The starting design is a nanobody that lies across a largely helical face of a phage associated protein from Neisseriaceae, touching it with all three CDR loops and part of the framework.

Target sequence: MHTFDLTWGLPHNGRTCRRAVLRPLTIGGELAAIAEIDELPPLADDAAASAQTERGVRETLIYWSHQISIEGVPPDVLTADYLMDNLVSEDYKQILGEMAILVKKSTAASDGHAPDETAAQAETGA

Starting nanobody: QVQLVESGGGLVQPGRSLRLSCAASGYIVSLYTLAWYRQAPGKQRELVASISIRGKTYYADSVKGRFTISRDNGKNTVYLQMNSLKPEDTAVYYCNVGGLDYWGQGTQVTVSS

Here is the predicted structure of the unmutated complex.
Amino acid sequence: MHTFDLTWGLPHNGRTCRRAVLRPLTIGGELAAIAEIDELPPLADDAAASAQTERGVRETLIYWSHQISIEGVPPDVLTADYLMDNLVSEDYKQILGEMAILVKKSTAASDGHAPDETAAQAETGA
Amino acid sequence: QVQLVESGGGLVQPGRSLRLSCAASGYIVSLYTLAWYRQAPGKQRELVASISIRGKTYYADSVKGRFTISRDNGKNTVYLQMNSLKPEDTAVYYCNVGGLDYWGQGTQVTVSS
């Protein structure tokens, strides 16, 4: 998993919540996201570019709602609609980048190296 | 960290074809809607084609039947096959992941006799 702080953060109960945790998508989370996407109204073949962009973002947020937790925001509040209304575009872009770090951690672990979470100096990222 | 690298642009005559590629590093492109946009001089950037997480495609009316978007999740790459090119297709073409203001550097396509 991967932990970071959102730049702008998300509002809940009058507070700004910034501490985020990203997790790999579970099979259960993937199936839930697929079901949620299946319930979206179909886009017309001639839908405007803005509608197509919104749909792409909405699908991403549906997947993220099953991968992100935010300290101070209950899981049942952290929905695609909540994110659509409250996640600013700078933080959306930040999460795109932080997901890459999560993948890198998984790739490094799968190379068969013993985990060394604290003793190594700056390791070659990439 | 995240990098999008477009390639495959160039100068071609009308009626010819080009294939654009966009290689993404550090992302799982299968988790996002992927898109190609283009911007001609003096015009706003416009959506050309998109492919949803589950593979559903959309095309601008001006390119339907001529352009095909596809994805290779194993190579973490999105493609745009552009057939029957017209001078009106001249633009910088941009790859997009996730649908908002996250862009590659762009690749120039020029269709001219």

All structures and binding effects described here are computed predictions, not measurements. Residues are numbered sequentially along each chain, without an antibody numbering scheme.

In CDR1, Y32 rests against target T60, W64 and L96, while Y27, I28 and T33 meet target L96, V103 and G56, respectively. CDR2 sets I53 against target E59 and Y63, and its R54 forms a salt bridge with target D38. In CDR3, the G98 backbone hydrogen-bonds to target Y92, L100 lies against target V57, S89 and Y92, and Y102 meets target K93. Framework Y37 hydrogen-bonds to target T53, and L47 covers target A49 and Q52. Each mutant is made from the best design so far, the incumbent, and compared with it.

The first mutant carries Y32H, S52F, Y58H and D101E. Besides the Y32 contacts, these involve Y58, which lies on target L43 and Q52, and S52 and D101, which graze target E59 and K93, respectively. It ranks about level with the start, which stays the incumbent. F52 gains target L43, R55, G56 and E59, but H32 loses T60 and H58 trades L43 for D45. Gains and losses may cancel.

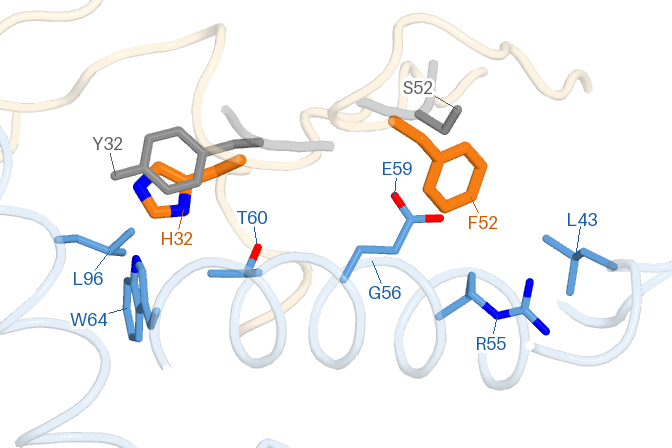
Y32H and S52F near target E59, T60 and W64, with old side chains gray, new ones orange and target residues blue. These views use one predicted model apiece and draw its polar contacts as dashes; the text counts only contacts that most of the models share.

Next come Y58N, at the ring on target L43 and Q52, and G99P, at a glycine brushing target T53, V57 and Y92. The mutant ranks worse and is set aside. Its pose is too uncertain for contacts to explain the result or to implicate either substitution.

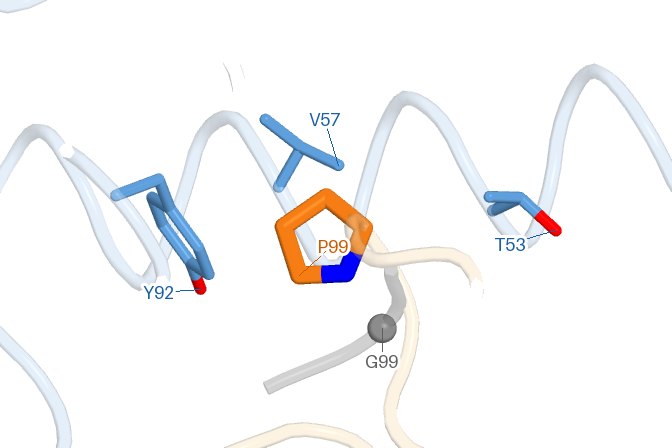
G99P beside target T53, V57 and Y92.

The same Y58N and G99P are now joined by S30Y and T33Y. S30 has no stable partner, and T33 sits on target G56. This mutant ranks higher and becomes the incumbent. In a shifted pose, Y30 reaches target M99 and V103, Y33 covers G56, P99 meets T53, and N58 only skims Q52. Binder V2 gains target L96, while the G98 hydrogen bond is lost. Since the other two substitutions rank worse on their own, one or both tyrosines probably make the difference. A helical glycine such as target G56 leaves a flat patch that could suit a ring.

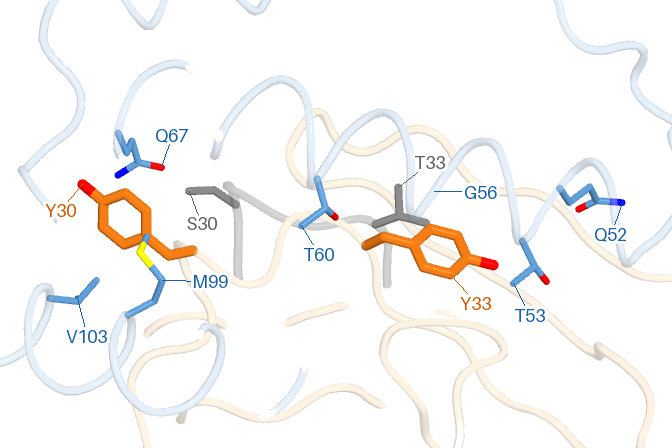
T33Y and S30Y with target T53, G56, M99 and V103.

Y30F, Y32F, Y33G and P99A alter three of those new residues along with Y32, which now touches target T60, Y63 and W64 and hydrogen-bonds to Q67. The result is far inferior by the score, and no reliable pose emerges. Phenylalanine lacks the hydroxyl for such a bond and glycine removes a whole ring, so either loss could contribute.

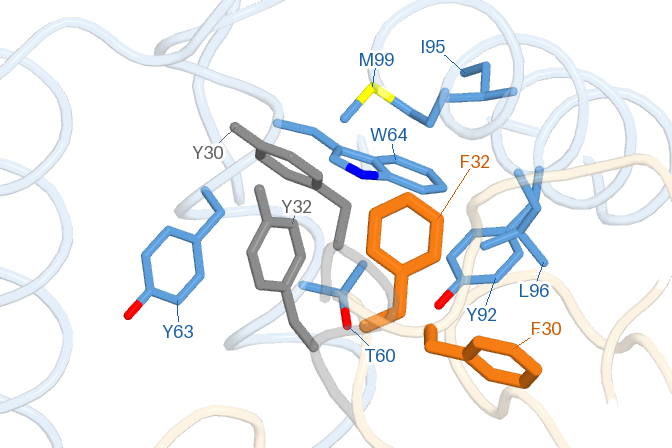
Y32F and Y30F laid onto the earlier design's pose, near target T60, Y63, W64 and M99.

Another mutant pairs L34T with I53R. Binder L34 has no lasting target contact, whereas I53 leans on target Y63. It ranks far better, and both substitutions are carried forward. R53 still lies on Y63, and T34 stays off the target. The pose moves, however: binder V2 gains target K93, Y27 returns from V103 to L96, and I28 gains A100, while Y30 leaves M99 and V103. Arginine can lay its flat, charged end against an aromatic ring, and threonine might change how CDR1 sits, but neither substitution is tested alone.

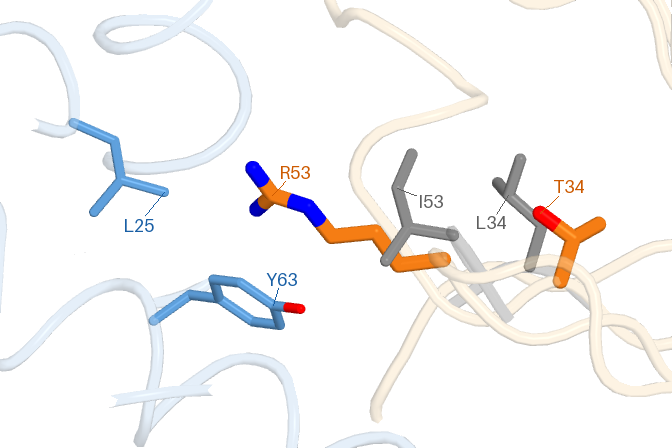
I53R and L34T, drawn with target L25 and Y63.

R54G and D101F follow. R54 touches target I34 and pairs with D38, while D101 just grazes target S89. The mutant ranks lower than the new incumbent. F101 spreads over target S89, Y92 and K93, but G54 holds nothing, and in the altered pose binder V2 leaves K93 and L96. The added packing apparently cannot repay these losses.

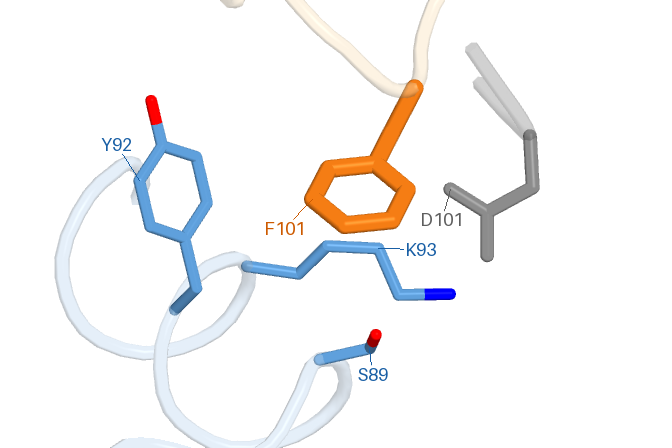
D101F next to target S89, Y92 and K93.

R54Y changes the same salt-bridging arginine, this time with Y102S at the ring resting on target K93. This pair ranks far worse. Y54 touches target I34 and Y63 but has no charge to offer D38, and S102 scarcely reaches K93. Binder D101 forms a new salt bridge with K93 as the pose adjusts, which seems too little compensation.

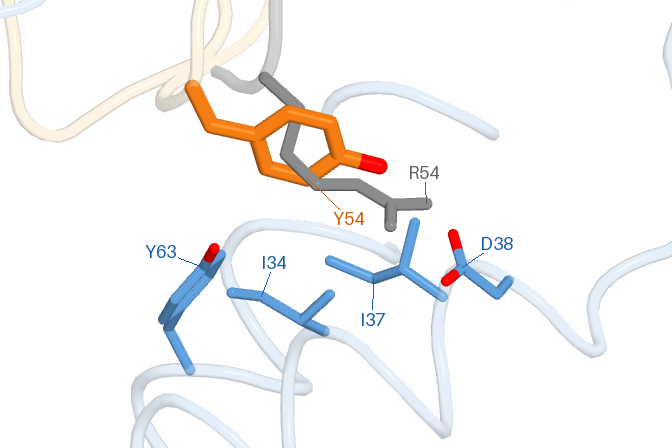
R54Y among target I34, I37, D38 and Y63.

In the mutant with R53I and G98L, the residue on target Y63 reverts, and a glycine lightly touching target T53, V57 and Y92 acquires a side chain. By the score it is far inferior. I53 contacts target E59 and Y63, and L98 contacts V57 and Y92, yet the nanobody shifts, parting its V2 from K93 and its I28 from A100. Losing the arginine or crowding CDR3 could be responsible; more local contact need not improve a design.

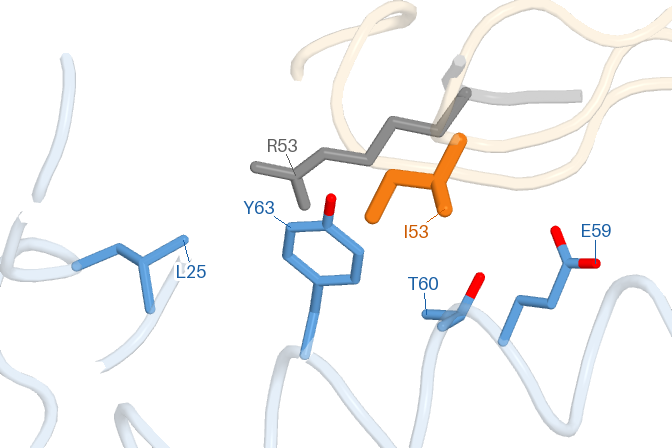
R53I with target E59, T60 and Y63.

Y32N and P99L replace the ring on target T60, W64 and L96 and the proline now on target V57 and Y92. The mutant ranks much lower. In the shifted complex, N32 only brushes those three partners, and L99 keeps Y92 alone. A short polar amide is probably a poor cover for this mostly nonpolar patch, though the proline may matter too.

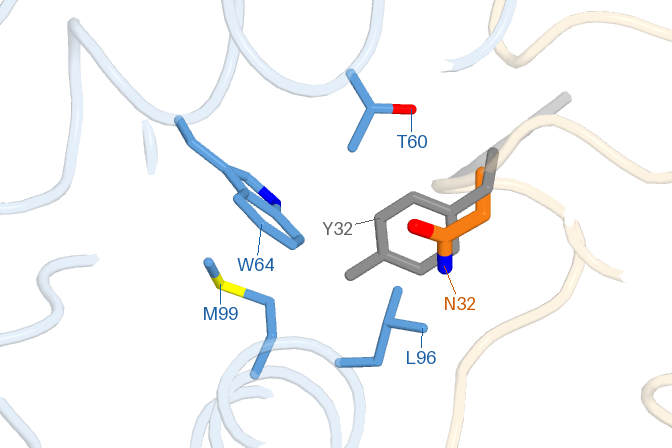
Y32N facing target T60, W64 and L96.

Y27R, Y32S, R54I and G98M span all three loops. Both tyrosines touch target L96, R54 pairs with target D38, and G98 skims target Y92 and its surroundings. Together they rank far worse, and the nanobody cannot be placed with confidence. Removing two rings and a salt bridge is a plausible cause.

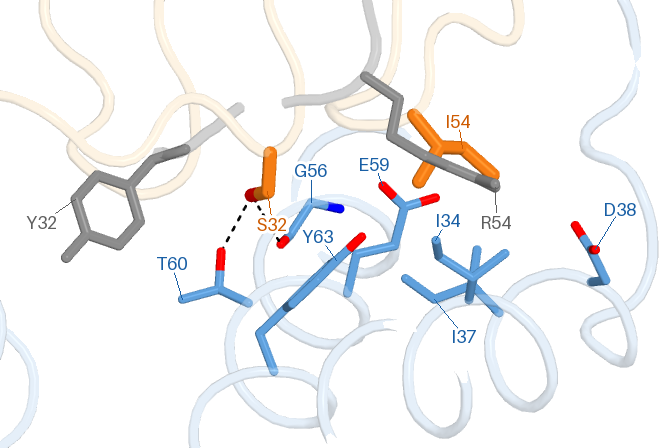
R54I and Y32S with target I34, D38, T60 and Y63.

The next set is Y30G, T34S, R53I and P99G. The first two positions lack steady partners, while R53 meets target Y63 and P99 meets target V57 and Y92. The incumbent is far superior by the score. I53 touches target E59, T60 and Y63, and the G98 hydrogen bond returns, but G99 makes only glancing contact and binder V2 disengages in the new pose. A more flexible CDR3 or the missing arginine may be the cost.

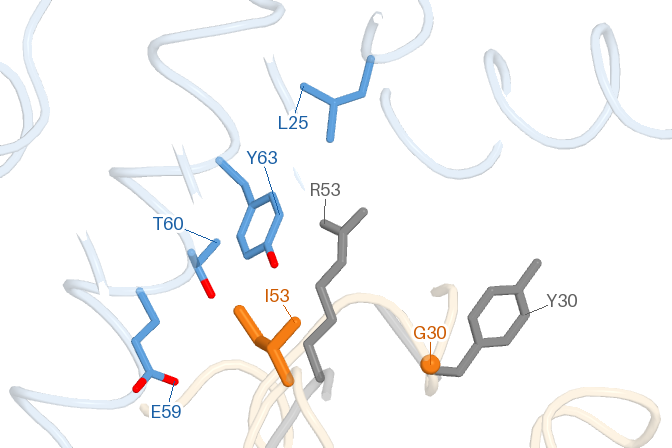
R53I and Y30G, shown with target E59, T60 and Y63.

Y32L, N58T, V97W and P99V change the ring at target W64, the proline at target V57, and two marginal residues: N58 near target D45 and Q52, and V97 near target Y92 and L96. This mutant ranks far lower. Without a dependable pose, crowding by tryptophan and loss of aromatic packing remain guesses.

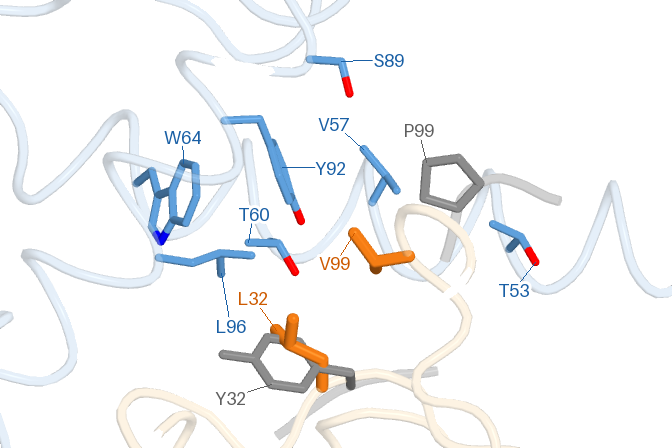
Y32L and P99V near target V57, W64, Y92 and L96.

Y33P, T34N, R54A and D101F are tried together. Y33 covers target T53 and G56, R54 holds target I34 and D38, and T34 and D101 contribute little or no contact. The combination ranks worse. P33 retains G56, N34 and A54 have no partner, and F101 again covers target S89, Y92 and K93. The pose shifts, breaking the hydrogen bond from binder Y37 to target T53. As with R54G, the phenylalanine seems unable to offset what is lost.

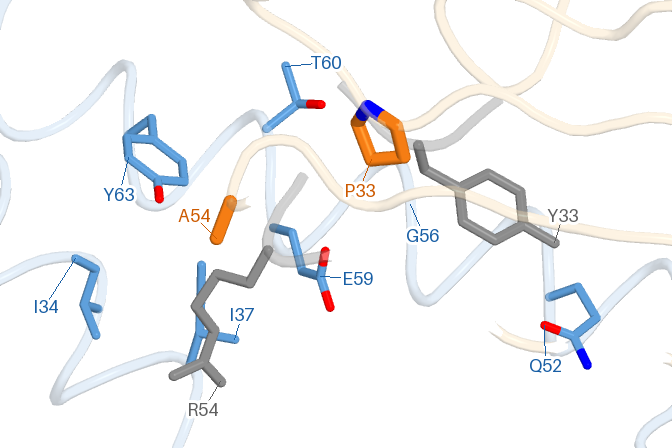
Y33P and R54A with target I34, G56 and Y63.

Y33E and R53I exchange the ring over target T53 and G56 and the arginine on target Y63. The mutant is greatly inferior by the score, with no trustworthy placement. A carboxylate may be unwelcome close to target E59, but R53I also appears in other steep declines, so glutamate cannot be singled out.

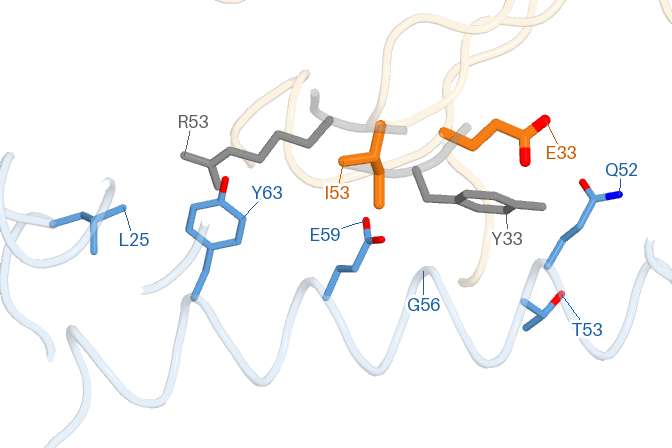
R53I and Y33E beside target T53, G56, E59 and Y63.

With Y27V, R54H, V97K and G98A, the changes fall on a ring touching target L96, the partner of target D38, and two residues grazing target Y92. The design ranks much worse, and its contacts are unresolved. Histidine, shorter than arginine and mostly neutral, would probably not preserve the salt bridge, and lysine brings charge near a nonpolar surface.

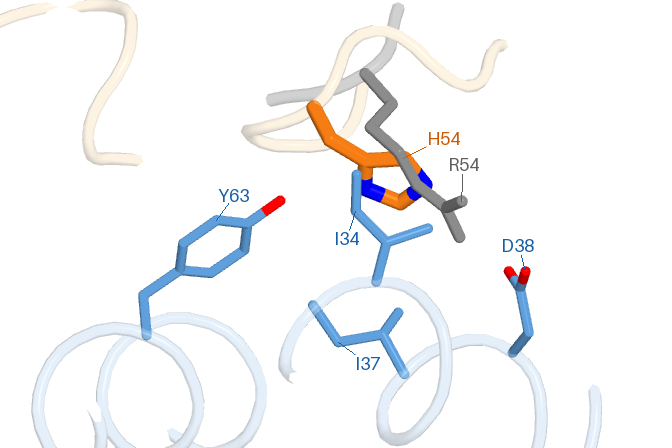
R54H near target I34, I37, D38 and Y63.

I28K, Y32W, S52R and N58L make up another mutant. I28 lies on target A100 and V103 and Y32 on the W64 patch, while S52 skims target E59 and N58 skims D45 and Q52. It ranks far lower and yields no convincing pose. Charge at a hydrophobic contact or excess bulk might explain this.

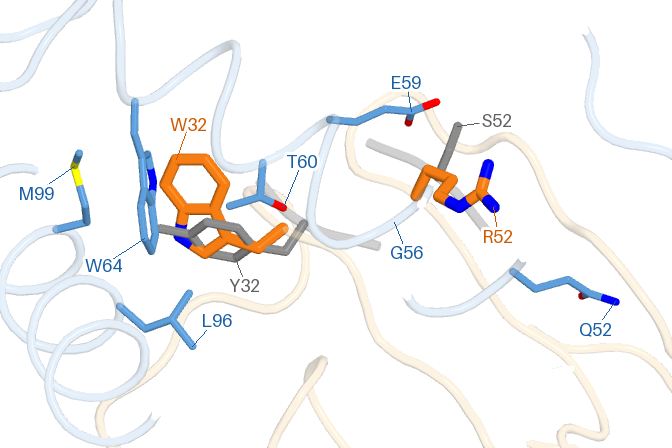
Y32W and S52R with target E59, T60, W64 and L96.

Y32M, Y33H, D101N and Y102Q replace the rings at target W64, G56 and K93, along with the aspartate near target S89. Compared with the incumbent, the mutant ranks far worse. Its pose is uncertain, so the cost of losing three tyrosines can only be inferred.

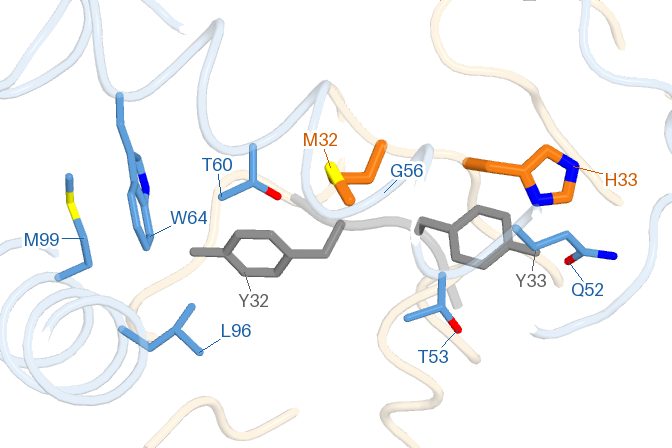
Y32M and Y33H near target T53, G56, T60 and W64.

The best design overall is therefore the incumbent carrying S30Y, T33Y, L34T, I53R, Y58N and G99P. It ranks far higher than the start, and its interface is predicted with confidence.

Final nanobody: QVQLVESGGGLVQPGRSLRLSCAASGYIVYLYYTAWYRQAPGKQRELVASISRRGKTNYADSVKGRFTISRDNGKNTVYLQMNSLKPEDTAVYYCNVGPLDYWGQGTQVTVSS

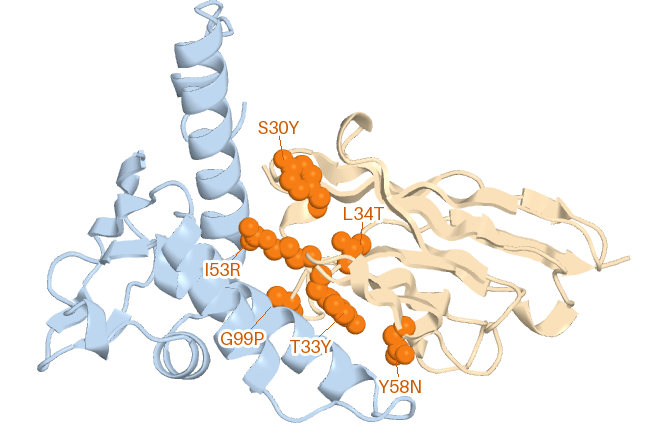
The whole final complex, with the target pale blue, the binder pale orange and side chains that differ from the start as orange spheres.

Against this target, the predictions favor a broad aromatic and nonpolar surface with two arginines in CDR2. Binder Y32 covers target T60, W64 and L96, and Y33 covers T53 and G56. R53 lies on target Y63, while R54 supplies the length and charge to touch I34 and pair with D38. A compact G98 and P99 suit the region around target V57 and Y92. Binder V2, Y27, I28 and Y102 line the target helix from K93 to V103, and framework Y37 and L47 add a hydrogen bond and nonpolar packing.

The predictions disfavor mutants that remove either arginine, replace the contacting tyrosines or P99, or enlarge positions 97 and 98, although every such change comes with others. They favor keeping the whole set of contacts in place over adding local packing while contacts elsewhere are lost.